# Designing a minibinder for a DUF1987 domain-containing protein

The target is a DUF1987 domain-containing protein from Betaproteobacteria.

Target sequence: MNELNIIATNSTPMIRTDSTSGTLQLAGDSYPEHAFEFFAPLMAWVKQHLAQGDAPLRLELALLYLNTSSVRILMDILDQAEEAFQAGRDVSLTWRYDSDNERVAELAEEFREDCTFPFTIEACETR

Starting binder: MMSEKTRQRFKRILRSQLQRYFPGLSPEEIDDFLEDFLDDFEEALYRGEDDPDLDDYARRVLRNQ

The structures and binding effects here are computed estimates, plausible but never measured.

## Helices 1 and 2 against the target's helices

Binder mutations p.Thr6Glu, p.Leu14Tyr and p.Phe41Tyr: keep or toss, binding-wise? Toss; predicted binding worsens, and the starting design remains the baseline. Glu6 gains a salt bridge to target Arg72, Tyr14 moves from target Thr68 to Val71 and Leu107, and Tyr41 hydrogen-bonds to target Ser69 and Arg72. However, the binder's Phe10 loses its packing against target Arg72 and Met75, which may outweigh those gains.

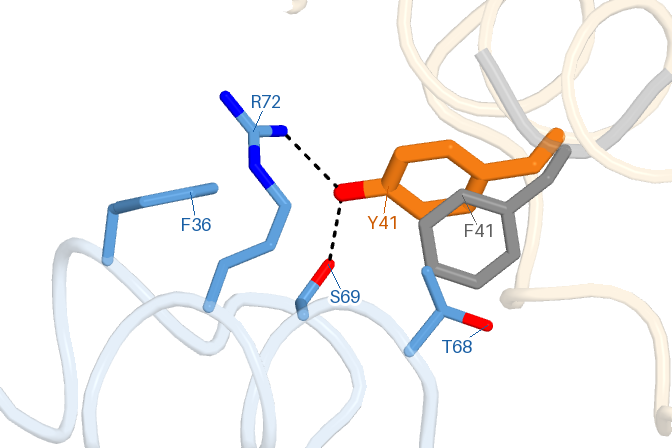
The p.Phe41Tyr site near target Thr68, Ser69 and Arg72, with the old binder overlaid on the new pose (old side chain gray, new orange, target blue). The close-ups each come from a single predicted structure, whose polar contacts are dashed; some don't hold up in repeat predictions, and the text doesn't count them.

Will the target be bound less tightly after p.Arg9His, p.Phe37Tyr and p.Phe41Thr? Yes, far less tightly in the prediction, so the baseline stands. His9 trades salt bridges to target Asp79 and Asp114 for hydrogen bonds, and Tyr37 adds a hydrogen bond to target Thr68. Thr41 only grazes target Arg72, whereas the phenylalanine covered Thr68, Ser69 and Arg72. Losing that broad ring probably contributes.

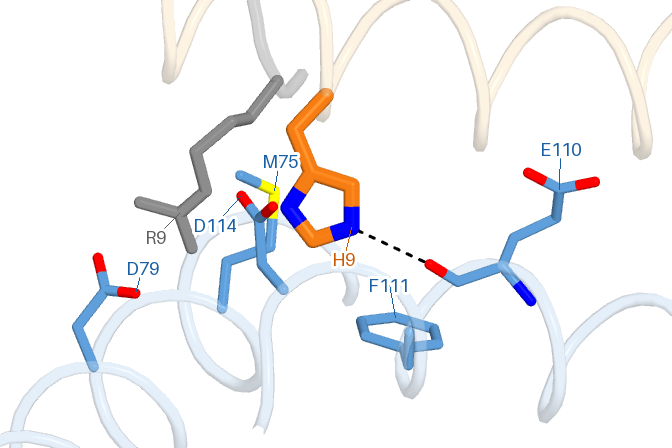
The p.Arg9His site with target Met75, Asp79, Glu110 and Asp114.

Say we engineer p.Met1Gly, p.Thr6Glu and p.Gln17Pro into the binder. Gain, loss, or no real change in binding? A predicted gain, and this becomes the baseline. Gly1 makes no lasting contact, and Glu6 only brushes target Arg72. Pro17 rests its nonpolar ring on target Glu106 and Leu107, where glutamine made little contact. The binder's Arg20 also escapes the like charge of target Arg103. Either change could help, though no mutation is tested alone.

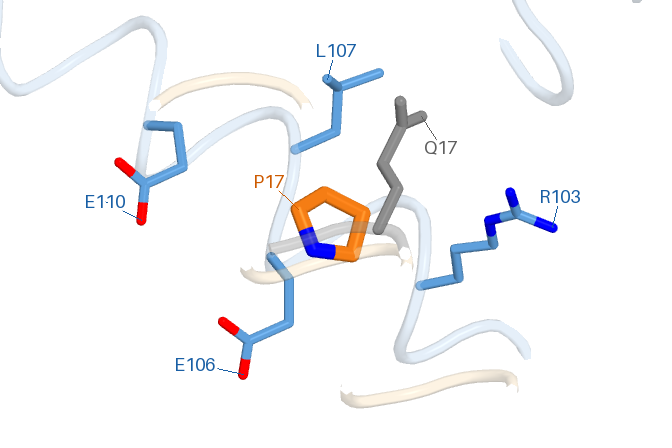
The p.Gln17Pro site near target Arg103, Glu106 and Leu107, with the old binder overlaid on the new pose.

Is binding better after p.Met2Leu, p.Phe41Tyr and p.Pro52Leu, or not? It is predicted to be much worse, and the set is dropped. Leu2 reaches target Arg72, Tyr41 exchanges packing on target Ser69 for a hydrogen bond, and Leu52 skims target Thr68. These local changes hardly explain the drop, although the binder's Pro17 does lose its hold on target Glu106 and Leu107.

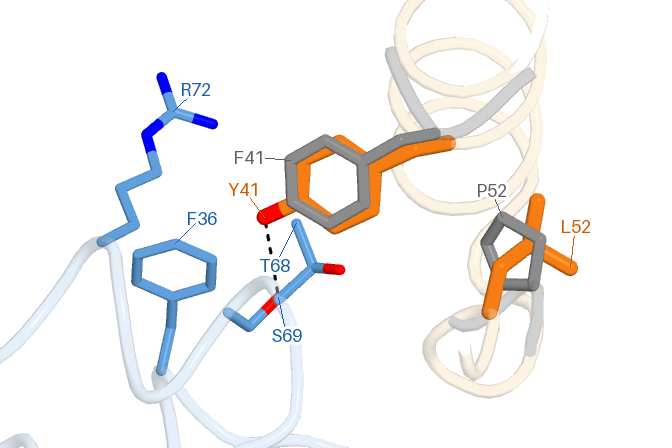
The p.Phe41Tyr and p.Pro52Leu sites with target Phe36, Thr68, Ser69 and Arg72.

## The target-facing side of helix 1

Should we keep or toss p.Arg9Gln, p.Phe10Ile, p.Pro17Glu and p.Leu18Asn? Toss; modelled binding falls steeply. Gln9 cannot form arginine's salt bridges. Ile10 retains target Arg72 and Met75 but gives up Thr68 and Val71. Glu17 leaves target Glu106 and Leu107 to pair with Arg103, while Asn18 stays peripheral. The binder shifts its position, suggesting that a new charge pair cannot replace the lost packing.

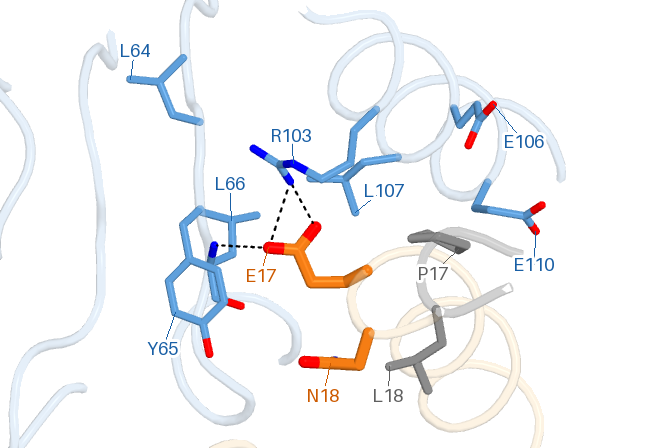
The p.Pro17Glu and p.Leu18Asn sites with target Tyr65, Leu66, Arg103 and Leu107.

Will the binder hold less tightly after p.Arg9Met, p.Leu14Tyr and p.Phe41Tyr? No, it is predicted to hold more tightly, giving a new baseline. Met9 gives up salt bridges but lies across target Met75, Glu110 and Phe111, a largely nonpolar surface suited to a long, flexible side chain. The binder's Lys5 takes over the pairing with target Asp79. Tyr14 makes only light contacts, while Tyr41 hydrogen-bonds to target Ser69 and Arg72.

Both tyrosines, along with Glu6, appeared in the first trial. The accompanying Met9 and Pro17 may be why they fare differently here.

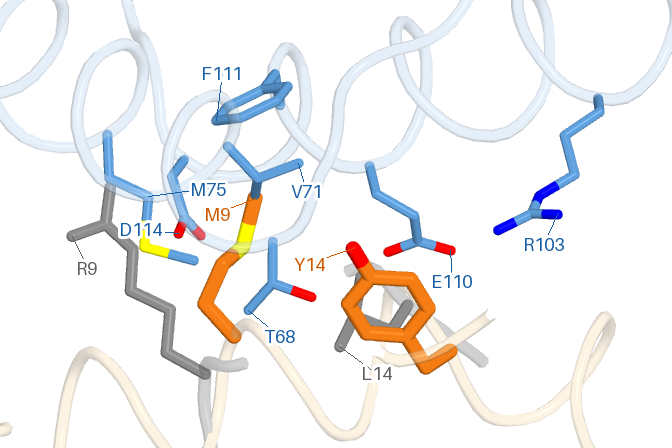
The p.Arg9Met and p.Leu14Tyr sites with target Thr68, Val71, Met75 and Phe111.

## Helix 1 and the loop after helix 2

Suppose we introduce p.Glu6Pro, p.Phe10Tyr and p.Asp50Phe. Does binding gain, lose or stay level? A large predicted loss, so the baseline stays. Pro6 forfeits the salt bridge to target Arg72 and may distort helix 1. Tyr10 hydrogen-bonds to the backbone of target Thr68 but no longer packs against Arg72. In the loop, Phe50 removes a like-charge encounter with target Glu33 but also the hydrogen bond to His34.

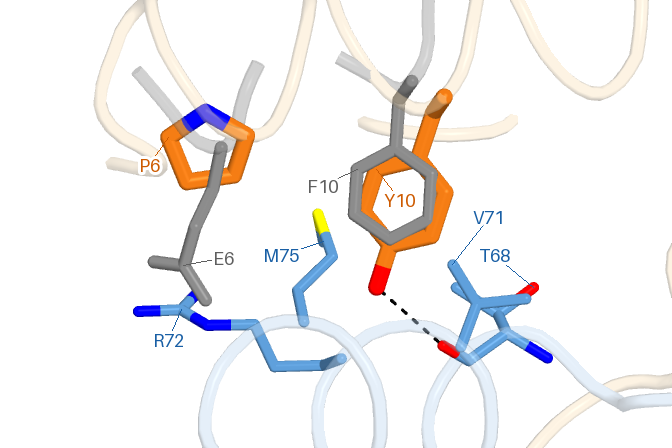
The p.Phe10Tyr and p.Glu6Pro sites with target Thr68, Val71, Arg72 and Met75.

Do p.Lys5Arg, p.Met9Val and p.Asp50His improve binding, or not? They do not; the prediction is far worse, and they are discarded. Arg5 pairs with both target Asp79 and Asp114, while His50 touches target His34 without the former hydrogen bond. Val9 reaches only target Met75, and the binder's Phe10 loses most of its packing. A short, branched residue seems unable to fill methionine's place.

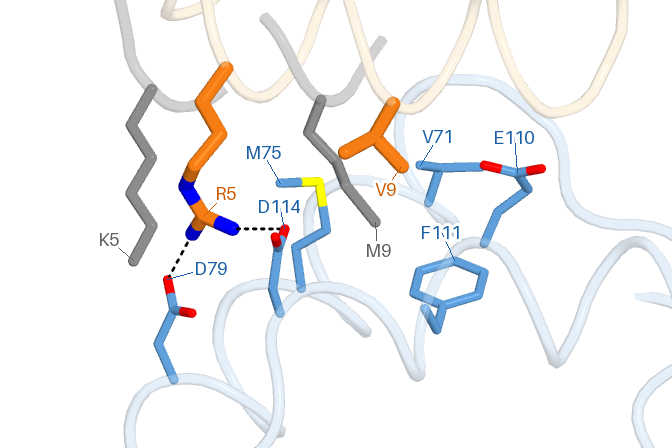
The p.Met9Val and p.Lys5Arg sites with target Met75, Asp79, Phe111 and Asp114.

What about p.Leu45Val, p.Asp50Ser and p.Leu54Lys: keep or toss? Toss; computed binding worsens greatly. Val45 in helix 2 loses leucine's contact with target Phe36, and Ser50 bonds to target His34 through its backbone. Lys54, at the start of helix 3, loses the backbone hydrogen bond to target Thr68. Since any side chain could in principle allow that bond, its loss probably reflects the accompanying shift in the binder's pose.

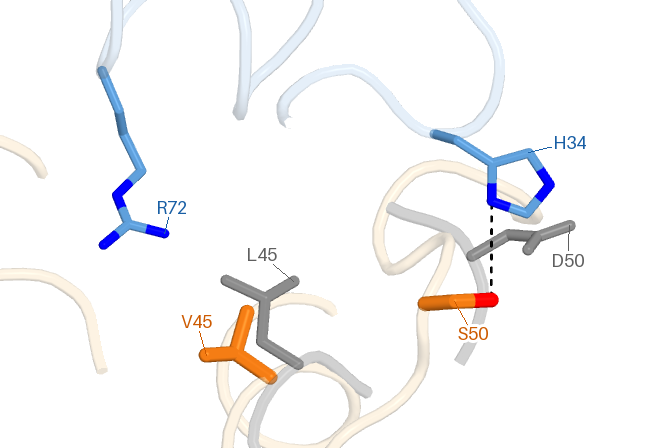
The p.Asp50Ser and p.Leu45Val sites near target His34 and Arg72, with the old binder overlaid on the new pose.

Is the target held less tightly after p.Ile13Tyr, p.Gly48Asn and p.Asp50Gln? No, about equally tightly in the model, and the baseline is retained. Tyr13 keeps isoleucine's contacts, extends to target Val71 and Met75, and hydrogen-bonds to Asp114. Asn48 remains marginal, and Gln50 sheds both the repulsion from target Glu33 and the bond to His34. The binder's Lys5 loses its salt bridge to target Asp79, so gains and losses may cancel.

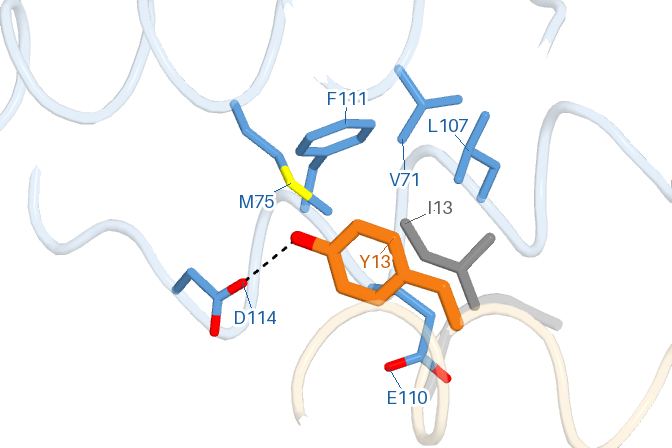
The p.Ile13Tyr site with target Val71, Met75, Leu107, Phe111 and Asp114.

Say the binder receives p.Phe37Met, p.Asp51Ser and p.Pro52Tyr. Gain, loss, or no real change? A heavy predicted loss, leaving the baseline in place. Met37 loses phenylalanine's contact with target Thr68, and Tyr52 finds no steady partner. Asp51 had hydrogen-bonded to target Ser69 and the backbone of Glu33 and Ala35; Ser51 merely brushes Glu33. The loss of that network is a likely contributor.

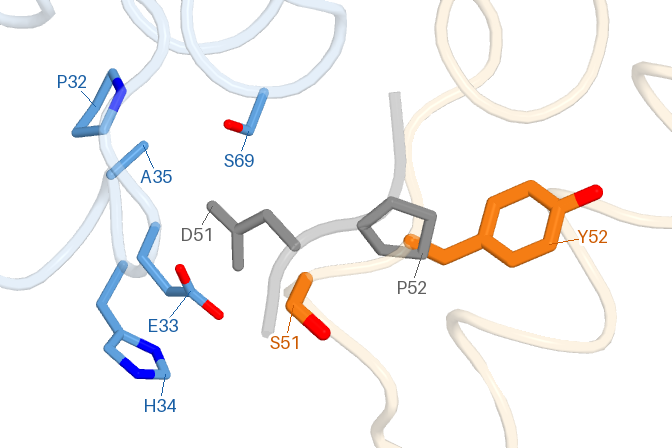
The p.Asp51Ser and p.Pro52Tyr sites with target Glu33, His34, Ala35 and Ser69.

Is binding better with p.Met9Arg, p.Tyr41Arg, p.Asp50Glu and p.Asp53Ser? No, it is predicted to be much worse, and none is kept. Arg9 recovers its salt bridges but leaves target Glu110 and Phe111. Arg41 loses all of tyrosine's contacts, perhaps repelled by target Arg72. Glu50 disengages too, and Ser53 lacks aspartate's hydrogen bonds to target Tyr65 and Thr68. With the pose also shifting, no single cause stands out.

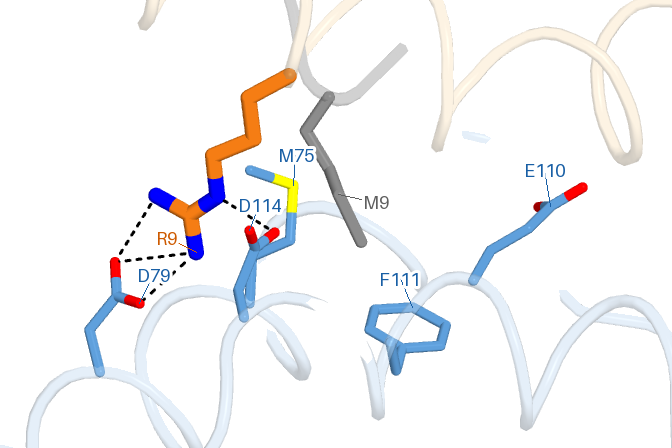
The p.Met9Arg site with target Met75, Asp79, Phe111 and Asp114.

## Around target Thr68, Arg103 and Glu106

Keep or toss p.Ser16Arg, p.Ala44Gly, p.Pro52Leu and p.Leu54Phe? Keep; predicted binding improves, and this is the new baseline. Arg16 in helix 1 is long enough to form a salt bridge with target Glu106, which serine only grazed. Gly44 makes no steady contact, Leu52 stays lightly against target Thr68, and Phe54 preserves the backbone bond to it. The binder's Tyr14 now also hydrogen-bonds to that threonine. The salt bridge is an appealing explanation, but this trial does not isolate it.

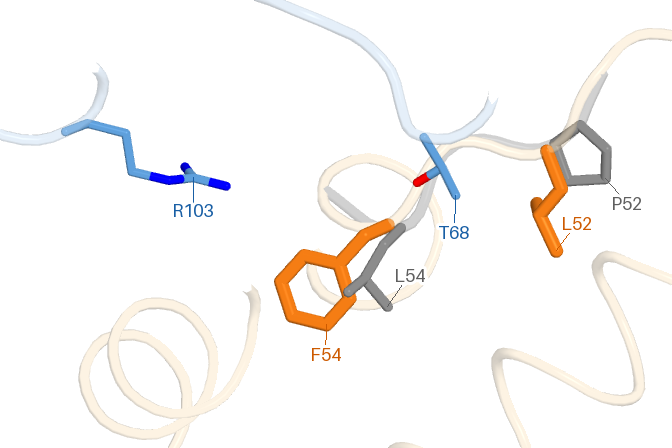
The p.Leu54Phe and p.Pro52Leu sites with target Thr68 and Arg103.

Will binding weaken after p.Phe10Tyr, p.Ile13Val, p.Asp50Glu and p.Phe54Lys? Yes, the prediction is far weaker, so the baseline holds. Tyr10 loses target Arg72 and Met75, and Val13 exchanges target Glu110 for Phe111. Glu50 and Lys54 both lose touch with the target. Each has now appeared twice in a design whose pose shifts, hinting that this stretch helps seat the binder.

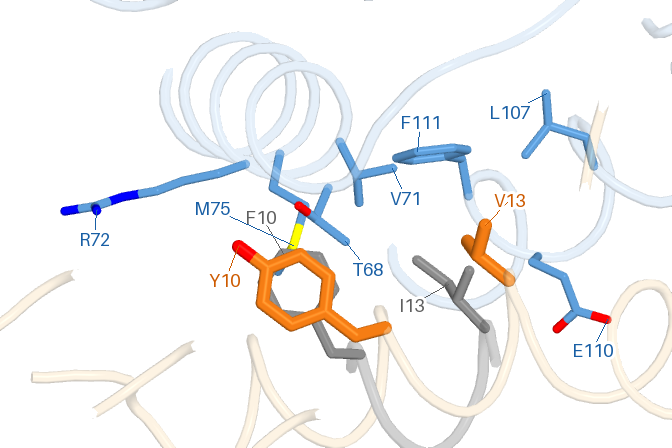
The p.Phe10Tyr and p.Ile13Val sites with target Val71, Arg72, Met75, Leu107 and Phe111.

Imagine making p.Met2Leu, p.Tyr14Asp and p.Asp51Asn. Gain, loss, or little change in binding? A large predicted loss, and the set is rejected. The binder cannot be placed reliably, so its new contacts are unknown. Previously, Met2 lay against target Arg72, Tyr14 bonded to target Thr68, and Asp51 gripped the target's Glu33 to Ala35 stretch. Putting a charge near nonpolar target Val71, or neutralizing Asp51, might be responsible.

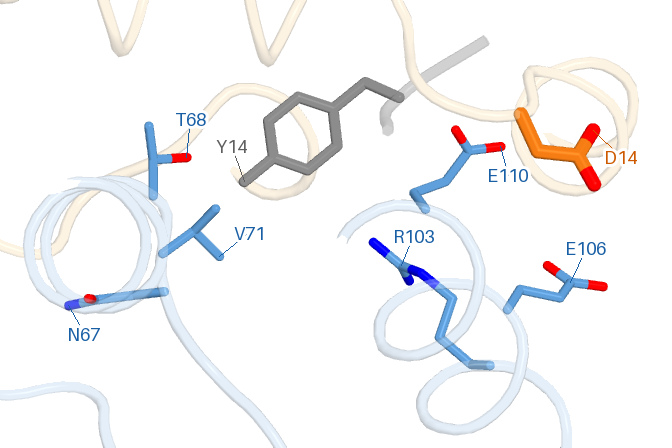
The p.Tyr14Asp site near target Thr68, Val71 and Arg103, with the variant overlaid on the earlier design's pose.

Is binding better after p.Pro17Leu, p.Leu45Glu and p.Asp55Leu, or not? It is much worse in the model, and the baseline is unchanged. Leu17 touches target Arg103 as proline did, and Glu45 gains a salt bridge to target Arg72. Leu55 in helix 3 still rests against target Tyr65, but loses both the hydrogen bond to it and the salt bridge to Arg103. That site appears to suit an acid, though packing by the binder's Phe10, Phe37 and Tyr41 also erodes.

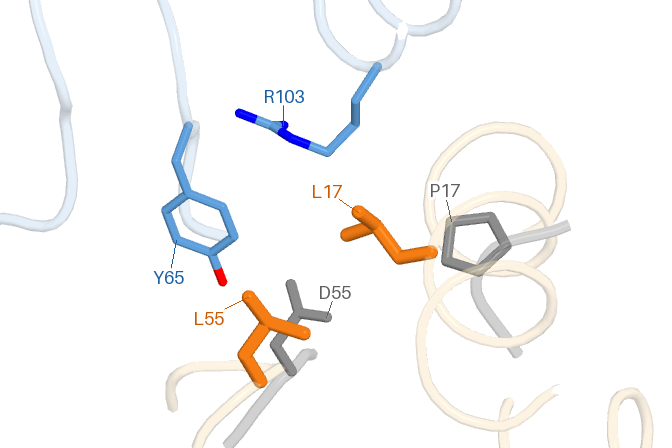
The p.Asp55Leu and p.Pro17Leu sites with target Tyr65 and Arg103.

## What the target asks of a binder

The best design is the baseline established by p.Ser16Arg, p.Ala44Gly, p.Pro52Leu and p.Leu54Phe. It also carries p.Met1Gly, p.Thr6Glu, p.Arg9Met, p.Leu14Tyr, p.Gln17Pro and p.Phe41Tyr. It is predicted to bind far better than the start, with a confidently modelled interface.

Its sequence: GMSEKERQMFKRIYRRPLQRYFPGLSPEEIDDFLEDFLDDYEEGLYRGEDDLDFDDYARRVLRNQ

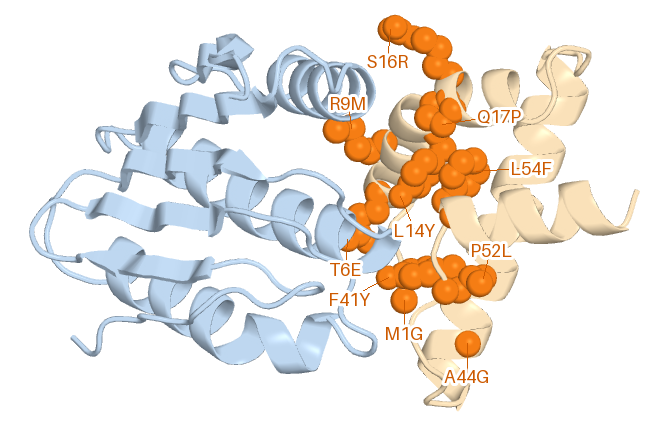
The whole final complex, with the target pale blue, the binder pale orange and side chains that differ from the start as orange spheres.

The predictions favor a nonpolar center on helix 1, with binder Met9, Phe10 and Ile13 covering target Val71, Met75, Leu107 and Phe111. Binder Phe37 and Tyr41 add aromatic rings around target Thr68, with Tyr41 also bonding to Ser69. Complementary charges line the edge: binder Lys5, Arg12, Arg16 and Arg20 meet target Asp79, Glu106, Glu110 and Asp114, while binder Glu6 and Asp55 meet target Arg72 and Arg103. In the loop, the models favor Asp51 and Asp53 as hydrogen-bonding anchors.

Because mutations came in groups, the warnings are tentative. The predictions argue against short side chains at binder position 9, replacing Phe10, losing the ring at 41, placing lysine at 54, and removing the acids at 51, 53 or 55. Above all, they disfavor gaining a salt bridge or hydrogen bond at the expense of the central packing.